Substitutions in a minibinder against a Fluviicola Rieske protein

The target is the Rieske (2Fe-2S) protein from Fluviicola sp., with this sequence: MDLDRRAFIRKSCLACASIAGIGVLSTLVQSCSPLVSLKVTPEQGFLNVPLSHFTETNKLVLLKNYEALDFDIAVVQLAGNQYKAFQMQCTHVANNPLVATKNGFFCNTHGSAFGFDGQVTNSPAKRPLKEYQLEITSEIIKVKL

The starting minibinder has this sequence: NIEEMIAMVREMIGEVRQKMYQIQQIIDETEDPEGRRRLERALRFYQELFAFLRAILRRLKAQ

Folding the sequences together gives this model.
């Protein structure tokens, strides 16, 4: 998408969010930059994630399970086709969820931030994100719970 | 019954998290300071709602 189209889409997303309030945000996010989320079911202690979800334009997949997970799991593709999986839970205050940003993960409560490698980039958090072990095959990532 | 209430609260928690993700994506694309401040206030509201729903869920599960 060229620069003029990006500017138009960005301005349109802002105007809609300002006027229409929260109820329209889900349609705006769909138009601007949809976040890939998968509903997953544990199989023998693993969550299975197809590698096909990772593309040139998508390096992050959120794993969701309302019963098995108190917090979502973010699976990220890093340089060199390295993969890591993190619990979307702030390490400063235990009941606080994270959101994904352009630079990593963010906790809105006190401003703790983490890079896509799970390391702290802004206090008050002092510990990196909980990381899950991975088993990677030719077609899937298995996240060990 | 209690199991139905637990399932409903879990679903609400999931929806609140999805809204938080979506709001942050828009914040990342917003350069106007006033627009960013309004969106950050909305994000704080959903964060507080998330914490409230988790407290409810814990009490329901303790029964």

All structures and binding outcomes described here are predictions from modeled complexes, not measurements.

With Tyr21→Gln + Ile23→Ala, predicted affinity is lower than for the starting binder, which serves as the template. Tyr21, on the binder's first helix, lies against the target's Leu35, Leu62 and Val99 and hydrogen-bonds to its Asp72, while Ile23 has no steady partner. Losing the aromatic ring is a plausible cause, but the substitutions come together and the new complex cannot be modeled reliably.

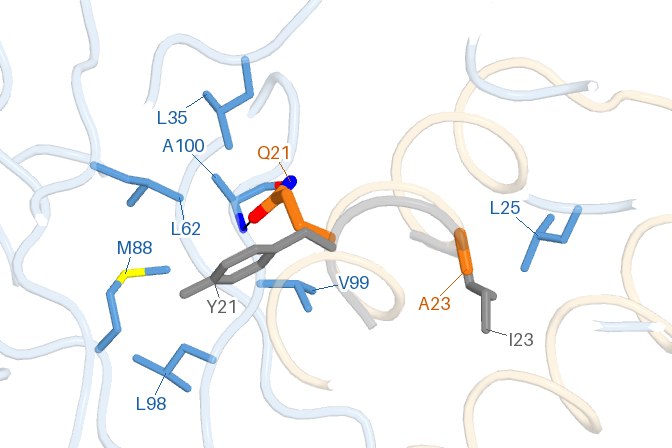
Tyr21→Gln + Ile23→Ala near the target's Leu35, Leu62 and Val99, with old side chains gray, new ones orange and target residues blue. Here and below, any dashes link polar atoms that lie close in one sampled model; the discussion ignores those that don't recur across predictions.

Gln22→Met + Phe50→Leu is predicted to impair binding. Gln22 only grazes the target's Val29, whereas Phe50, on the second helix, rests against the target's Phe71 and Pro97. Leucine may cover these rings less well, although the placement of this design is uncertain and neither substitution is isolated.

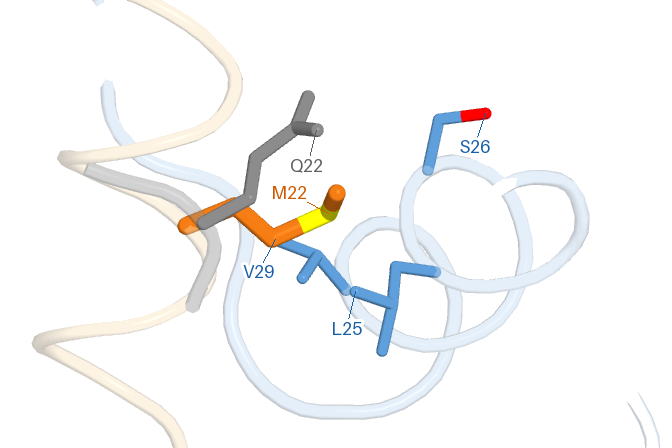
Gln22→Met, overlaid on the template's pose, near the target's Leu25, Ser26 and Val29.

Leu43→Glu lowers predicted affinity. The leucine sits on the second helix against the target's Asn108. A carboxylate could be costly to shield from water here, but no dependable model shows where it goes.

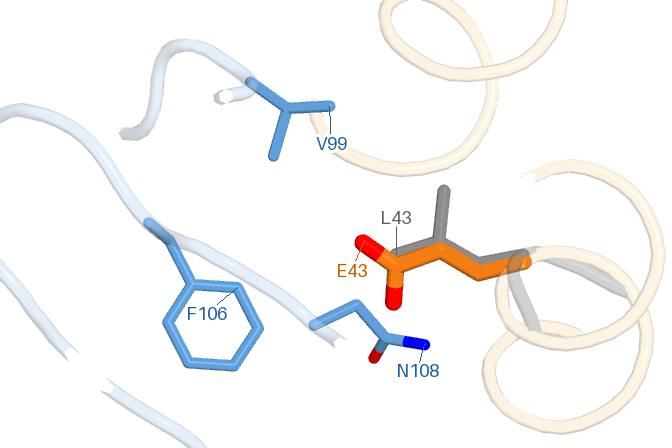
Leu43→Glu, overlaid on the template's pose, near the target's Val99, Phe106 and Asn108.

For Gln24→Glu, predicted affinity is lower. Gln24 lies on the target's Val99 and Thr101. Glutamate keeps the shape while adding a charge that neither neighbor can balance, a reasonable explanation that the uncertain model cannot confirm.

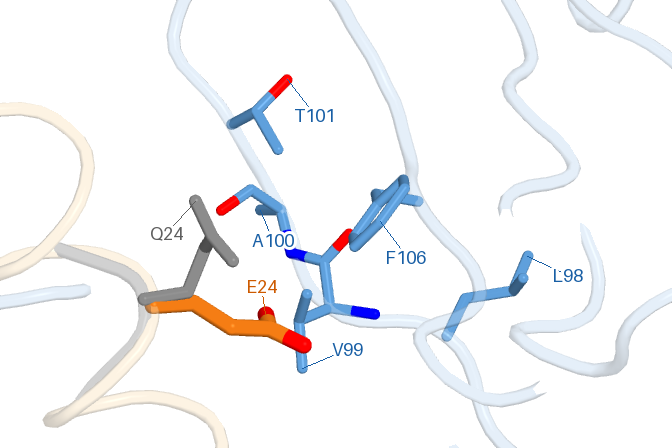
Gln24→Glu, overlaid on the template's pose, near the target's Val99 and Thr101.

Gln18→Arg is predicted to impair binding. The glutamine lightly touches the target's Ser37 and Lys64. Arginine might be repelled by that lysine, though its position is unresolved.

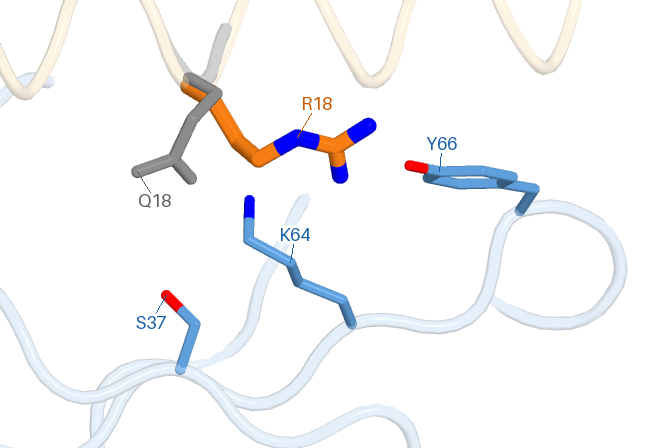
Gln18→Arg, overlaid on the template's pose, near the target's Ser37, Lys64 and Tyr66.

Thr30→Val gives lower predicted affinity. Thr30 occupies the loop between the binder's helices and only brushes the target's Leu14. This faint contact does not explain the loss, and the design has no well-defined binding mode.

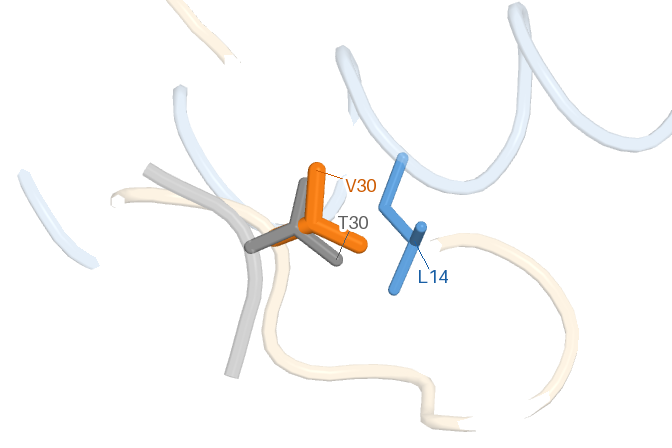
Thr30→Val, overlaid on the template's pose, near the target's Leu14.

With Met20→Ile + Arg58→Lys, predicted affinity is lower. Met20 spans the target's Pro97 and Val99, while Arg58, near the end of the second helix, just reaches the target's Asn95. Branched isoleucine may fit less readily than flexible methionine, but the model is unreliable and either substitution could be responsible.

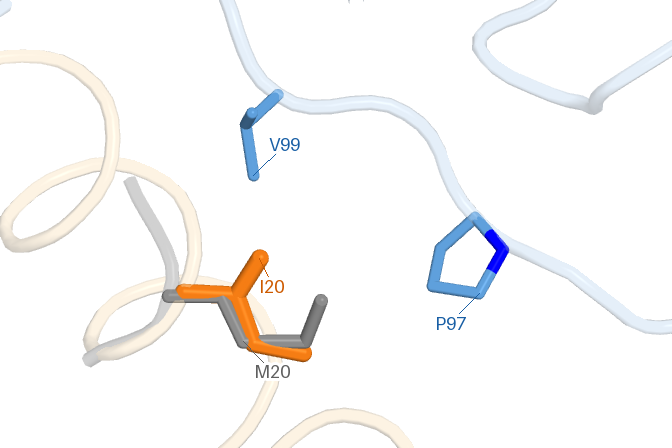
Met20→Ile, overlaid on the template's pose, near the target's Pro97 and Val99.

Arg17→Met is predicted to improve binding greatly. The arginine, on the first helix, forms a salt bridge with the target's Asp72 and a hydrogen bond to the backbone of its Asp70. Methionine gives up both and settles against the target's Pro97, which the binder's Met20 and Phe50 also contact. Nonpolar packing here seems to be worth more than the ion pair, perhaps because charged groups must shed water to meet. This design becomes the template.

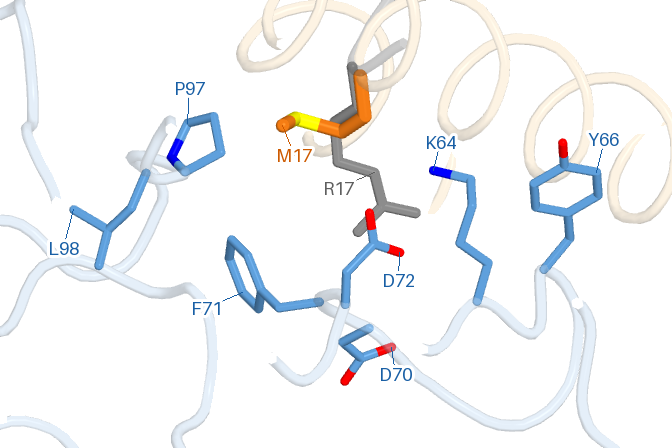
Arg17→Met near the target's Asp70, Asp72 and Pro97.

Ile26→Met leaves predicted affinity about the same. Ile26, late in the first helix, skims the target's Cys13, Ala17 and Cys32, and methionine skims its Val29 instead. The binder shifts, bringing its Ala42 against the target's Ile22 without evident benefit.

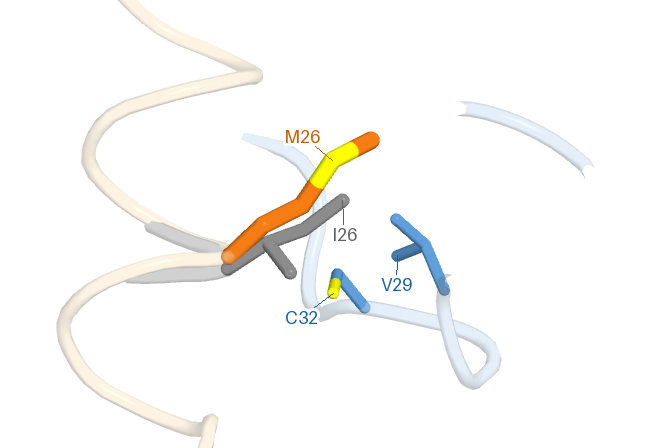
Ile26→Met near the target's Val29 and Cys32, with the template overlaid on the new pose.

For Tyr21→Asn, predicted affinity is much lower. Asparagine still contacts the target's Leu35 and Val99 and adds a hydrogen bond to the backbone of its Ala100, but loses Leu62 and Asp72. A new salt bridge from the binder's Glu29 to the target's Arg10 does not compensate. This single substitution suggests that the site needs tyrosine's reach, with a ring among the nonpolar residues and a hydroxyl at the aspartate.

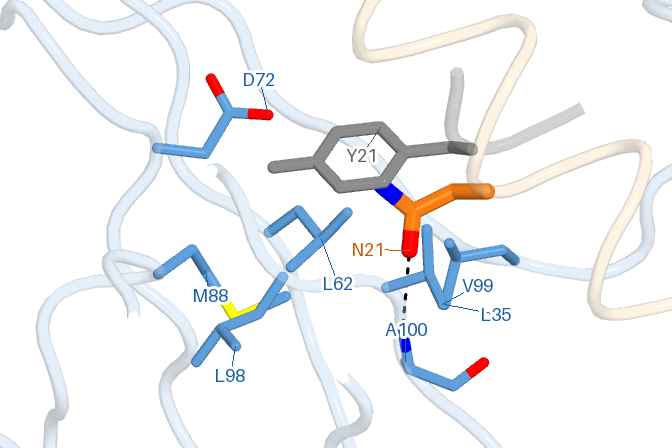
Tyr21→Asn near the target's Leu35, Leu62, Asp72, Val99 and Ala100.

Ile26→Trp has little effect on predicted binding. Like methionine, tryptophan makes only glancing contact with the target's Val29. The binder moves, and its Gln18 gains packing and a hydrogen bond with the target's Lys64. Position 26 appears peripheral enough that extra bulk is neither rewarded nor penalized.

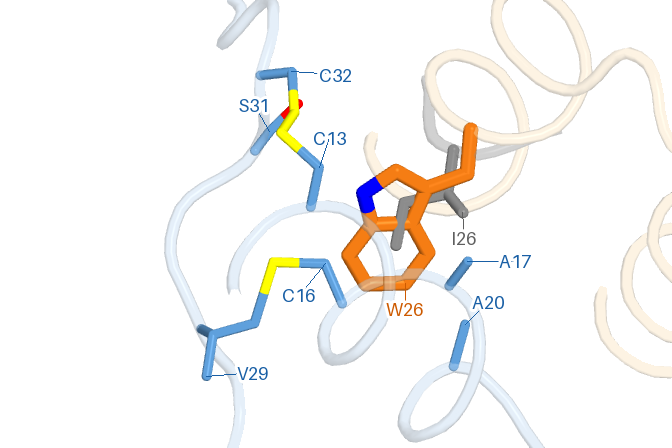
Ile26→Trp near the target's Cys13, Ala17, Val29 and Cys32.

With Gly35→Ile + Leu43→Asn, predicted affinity is essentially unchanged. Binder position 35 has no steady target contact in either form. Asn43 touches the target's Asn108 more lightly than leucine does, and the binder's Met20 loses contact with the target's Pro97. Unless the substitutions offset each other, position 43 tolerates a neutral polar group, so the earlier loss with glutamate may reflect its charge.

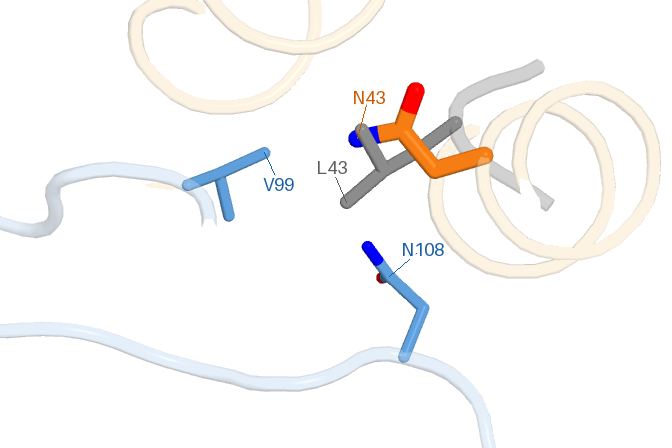
Leu43→Asn near the target's Val99 and Asn108.

Gln47→Ser makes little difference to predicted affinity. In the template, this second-helix glutamine hydrogen-bonds to the target's Asn96 and Thr109 and lies against its Asn108. Serine hydrogen-bonds to Asn108 instead, suggesting that this polar loop accepts more than one arrangement of partners.

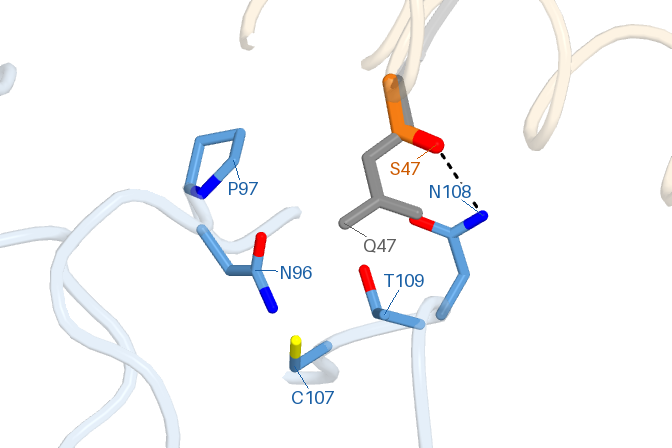
Gln47→Ser near the target's Asn96, Asn108 and Thr109.

Tyr21→Phe + Arg58→His is predicted to impair binding severely. Phenylalanine lacks the hydroxyl that bonds to the target's Asp72, and histidine is shorter than the arginine that now hydrogen-bonds to the target's Asn95. Either loss could matter, and the complex is too uncertain to tell them apart.

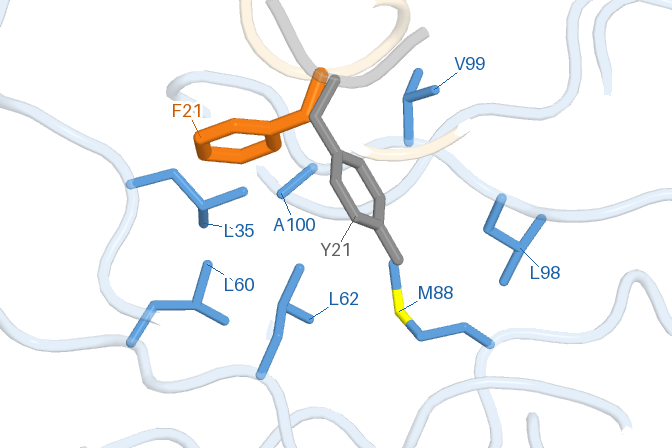
Tyr21→Phe near the target's Leu35, Leu62 and Val99.

With Asp28→Glu + Ala51→Val, predicted affinity is higher. Glu28, at the end of the first helix, preserves the aspartate's contact with the target's Thr101 and its hydrogen bond to the backbone of Lys102. Val51, on the second helix, reaches the target's Asn95, where alanine has no steady contact. The binder's Gln18 also gains packing and a hydrogen bond with the target's Lys64, and its Gln25 bonds to the backbone of the target's Ala100. Longer reach and fuller packing may both help, but the credit cannot be divided. Both substitutions enter the template.

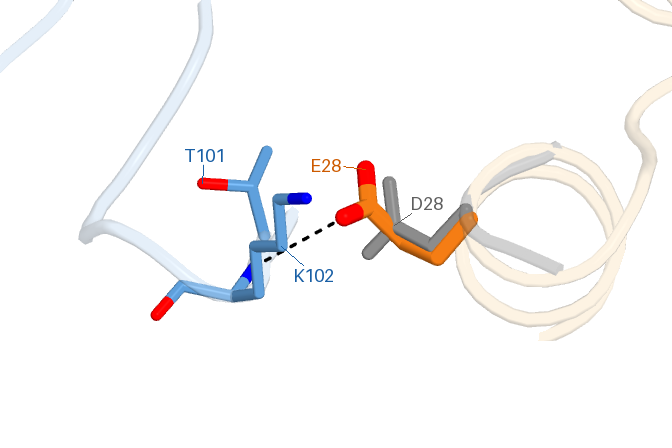
Asp28→Glu near the target's Thr101 and Lys102, with the previous template overlaid on the new pose.

Gln47→Ile is predicted to impair binding. Isoleucine stays against the target's Asn108 but cannot replace the hydrogen bonds to Asn96 and Thr109. Elsewhere, the binder's Arg10 loses its bond to the backbone of the target's Tyr66, and its Gln18 leaves the target's Lys64. Since serine is tolerated in the earlier template, hydrogen bonding seems to matter more than size at position 47.

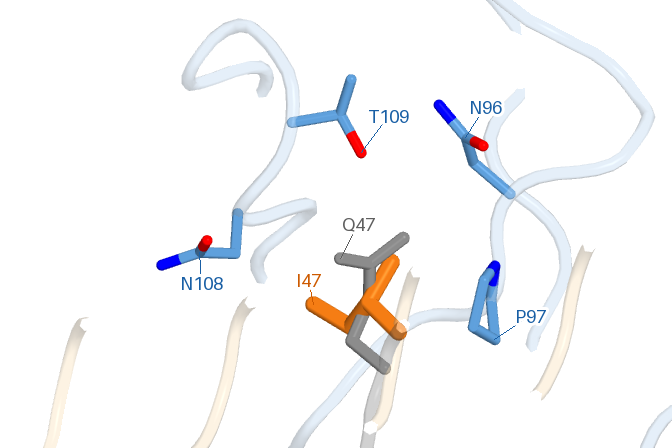
Gln47→Ile near the target's Asn96, Asn108 and Thr109.

Tyr21→His + Gln25→Arg gives much lower predicted affinity. Histidine retains the target's Leu35, Leu62 and the hydrogen bond to Asp72, but loses Val99. Arg25 stays on the target's Leu35 and trades a backbone hydrogen bond with Ala100 for one with Ser33. The binder shifts, again losing the Arg10 bond to the target's Tyr66 and the Gln18 contacts with its Lys64. Neither substitution is isolated, but keeping a bond to Asp72 is evidently not enough.

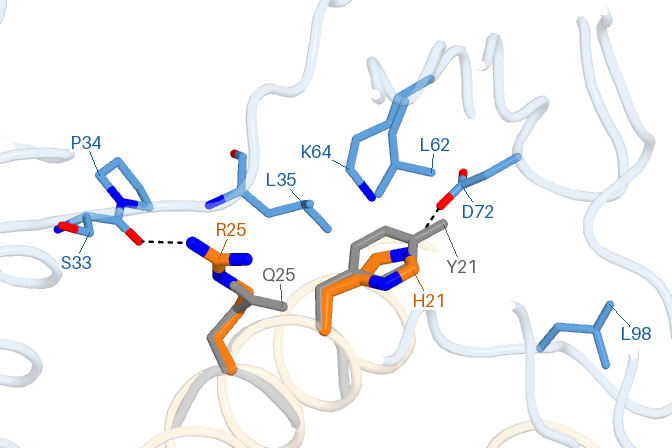
Tyr21→His + Gln25→Arg near the target's Ser33, Leu35, Leu62 and Asp72, with the template overlaid on the new pose.

For Met12→Gln + Glu29→Ala, predicted affinity is about level with the template. Binder position 12 has no steady target contact before or after, and alanine removes only a marginal contact with the target's Ser33. The binder shifts, but both positions appear to lie outside the working interface.

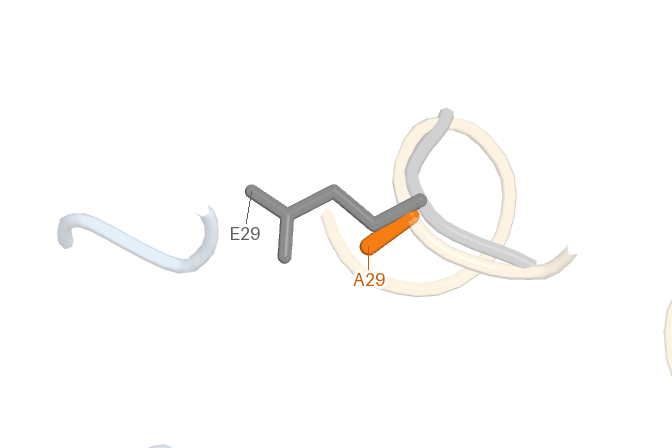
Glu29→Ala, with the template overlaid on the new pose and no target residue close enough to draw.

Arg44→Gln leaves predicted binding much as it is. The arginine, on the second helix, hydrogen-bonds to the backbone of the target's Asn108, which glutamine merely brushes. The binder's Arg58 also loses its bond to the target's Asn95. Both bonds seem dispensable, perhaps because water readily replaces them.

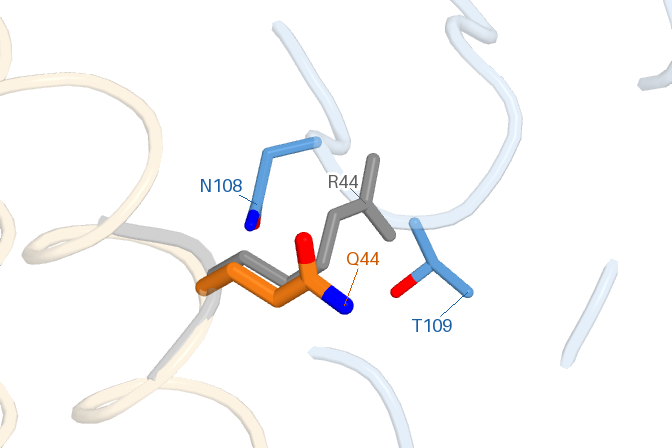
Arg44→Gln near the target's Asn108 and Thr109.

The best design carries Arg17→Met + Asp28→Glu + Ala51→Val. Its interface is modeled with confidence, and its predicted affinity is much higher than that of the starting binder. Its sequence is: NIEEMIAMVREMIGEVMQKMYQIQQIIEETEDPEGRRRLERALRFYQELFVFLRAILRRLKAQ

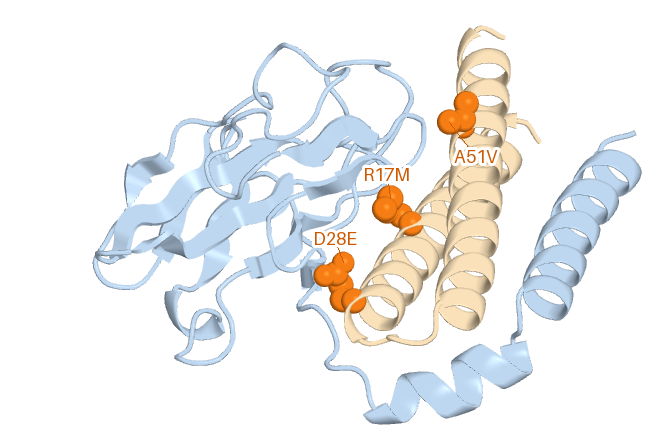
The whole final complex, with the target pale blue, the binder pale orange and the substituted side chains as orange spheres.

The predictions favor a binder that covers the target's Pro97 and Val99 with nonpolar side chains. The clearest gain comes from methionine in place of arginine at binder position 17, alongside Met20 and Phe50, whose individual importance is less certain. Tyrosine is favored at binder position 21, where it joins packing on the target's Leu35, Leu62 and Val99 with a hydrogen bond to Asp72. Every design that replaces it has lower predicted affinity.

Around this core, the predictions favor a hydrogen-bonding side chain at binder position 47, facing the target's Asn96, Asn108 and Thr109, and the binder's Glu28 and Val51 as a pair. They disfavor a purely nonpolar residue at 47 and, with less structural certainty, glutamate at 24 or 43, arginine at 18 and valine at 30. The substitutions tried at binder positions 12, 26, 29, 35 and 44 offer no predicted gain.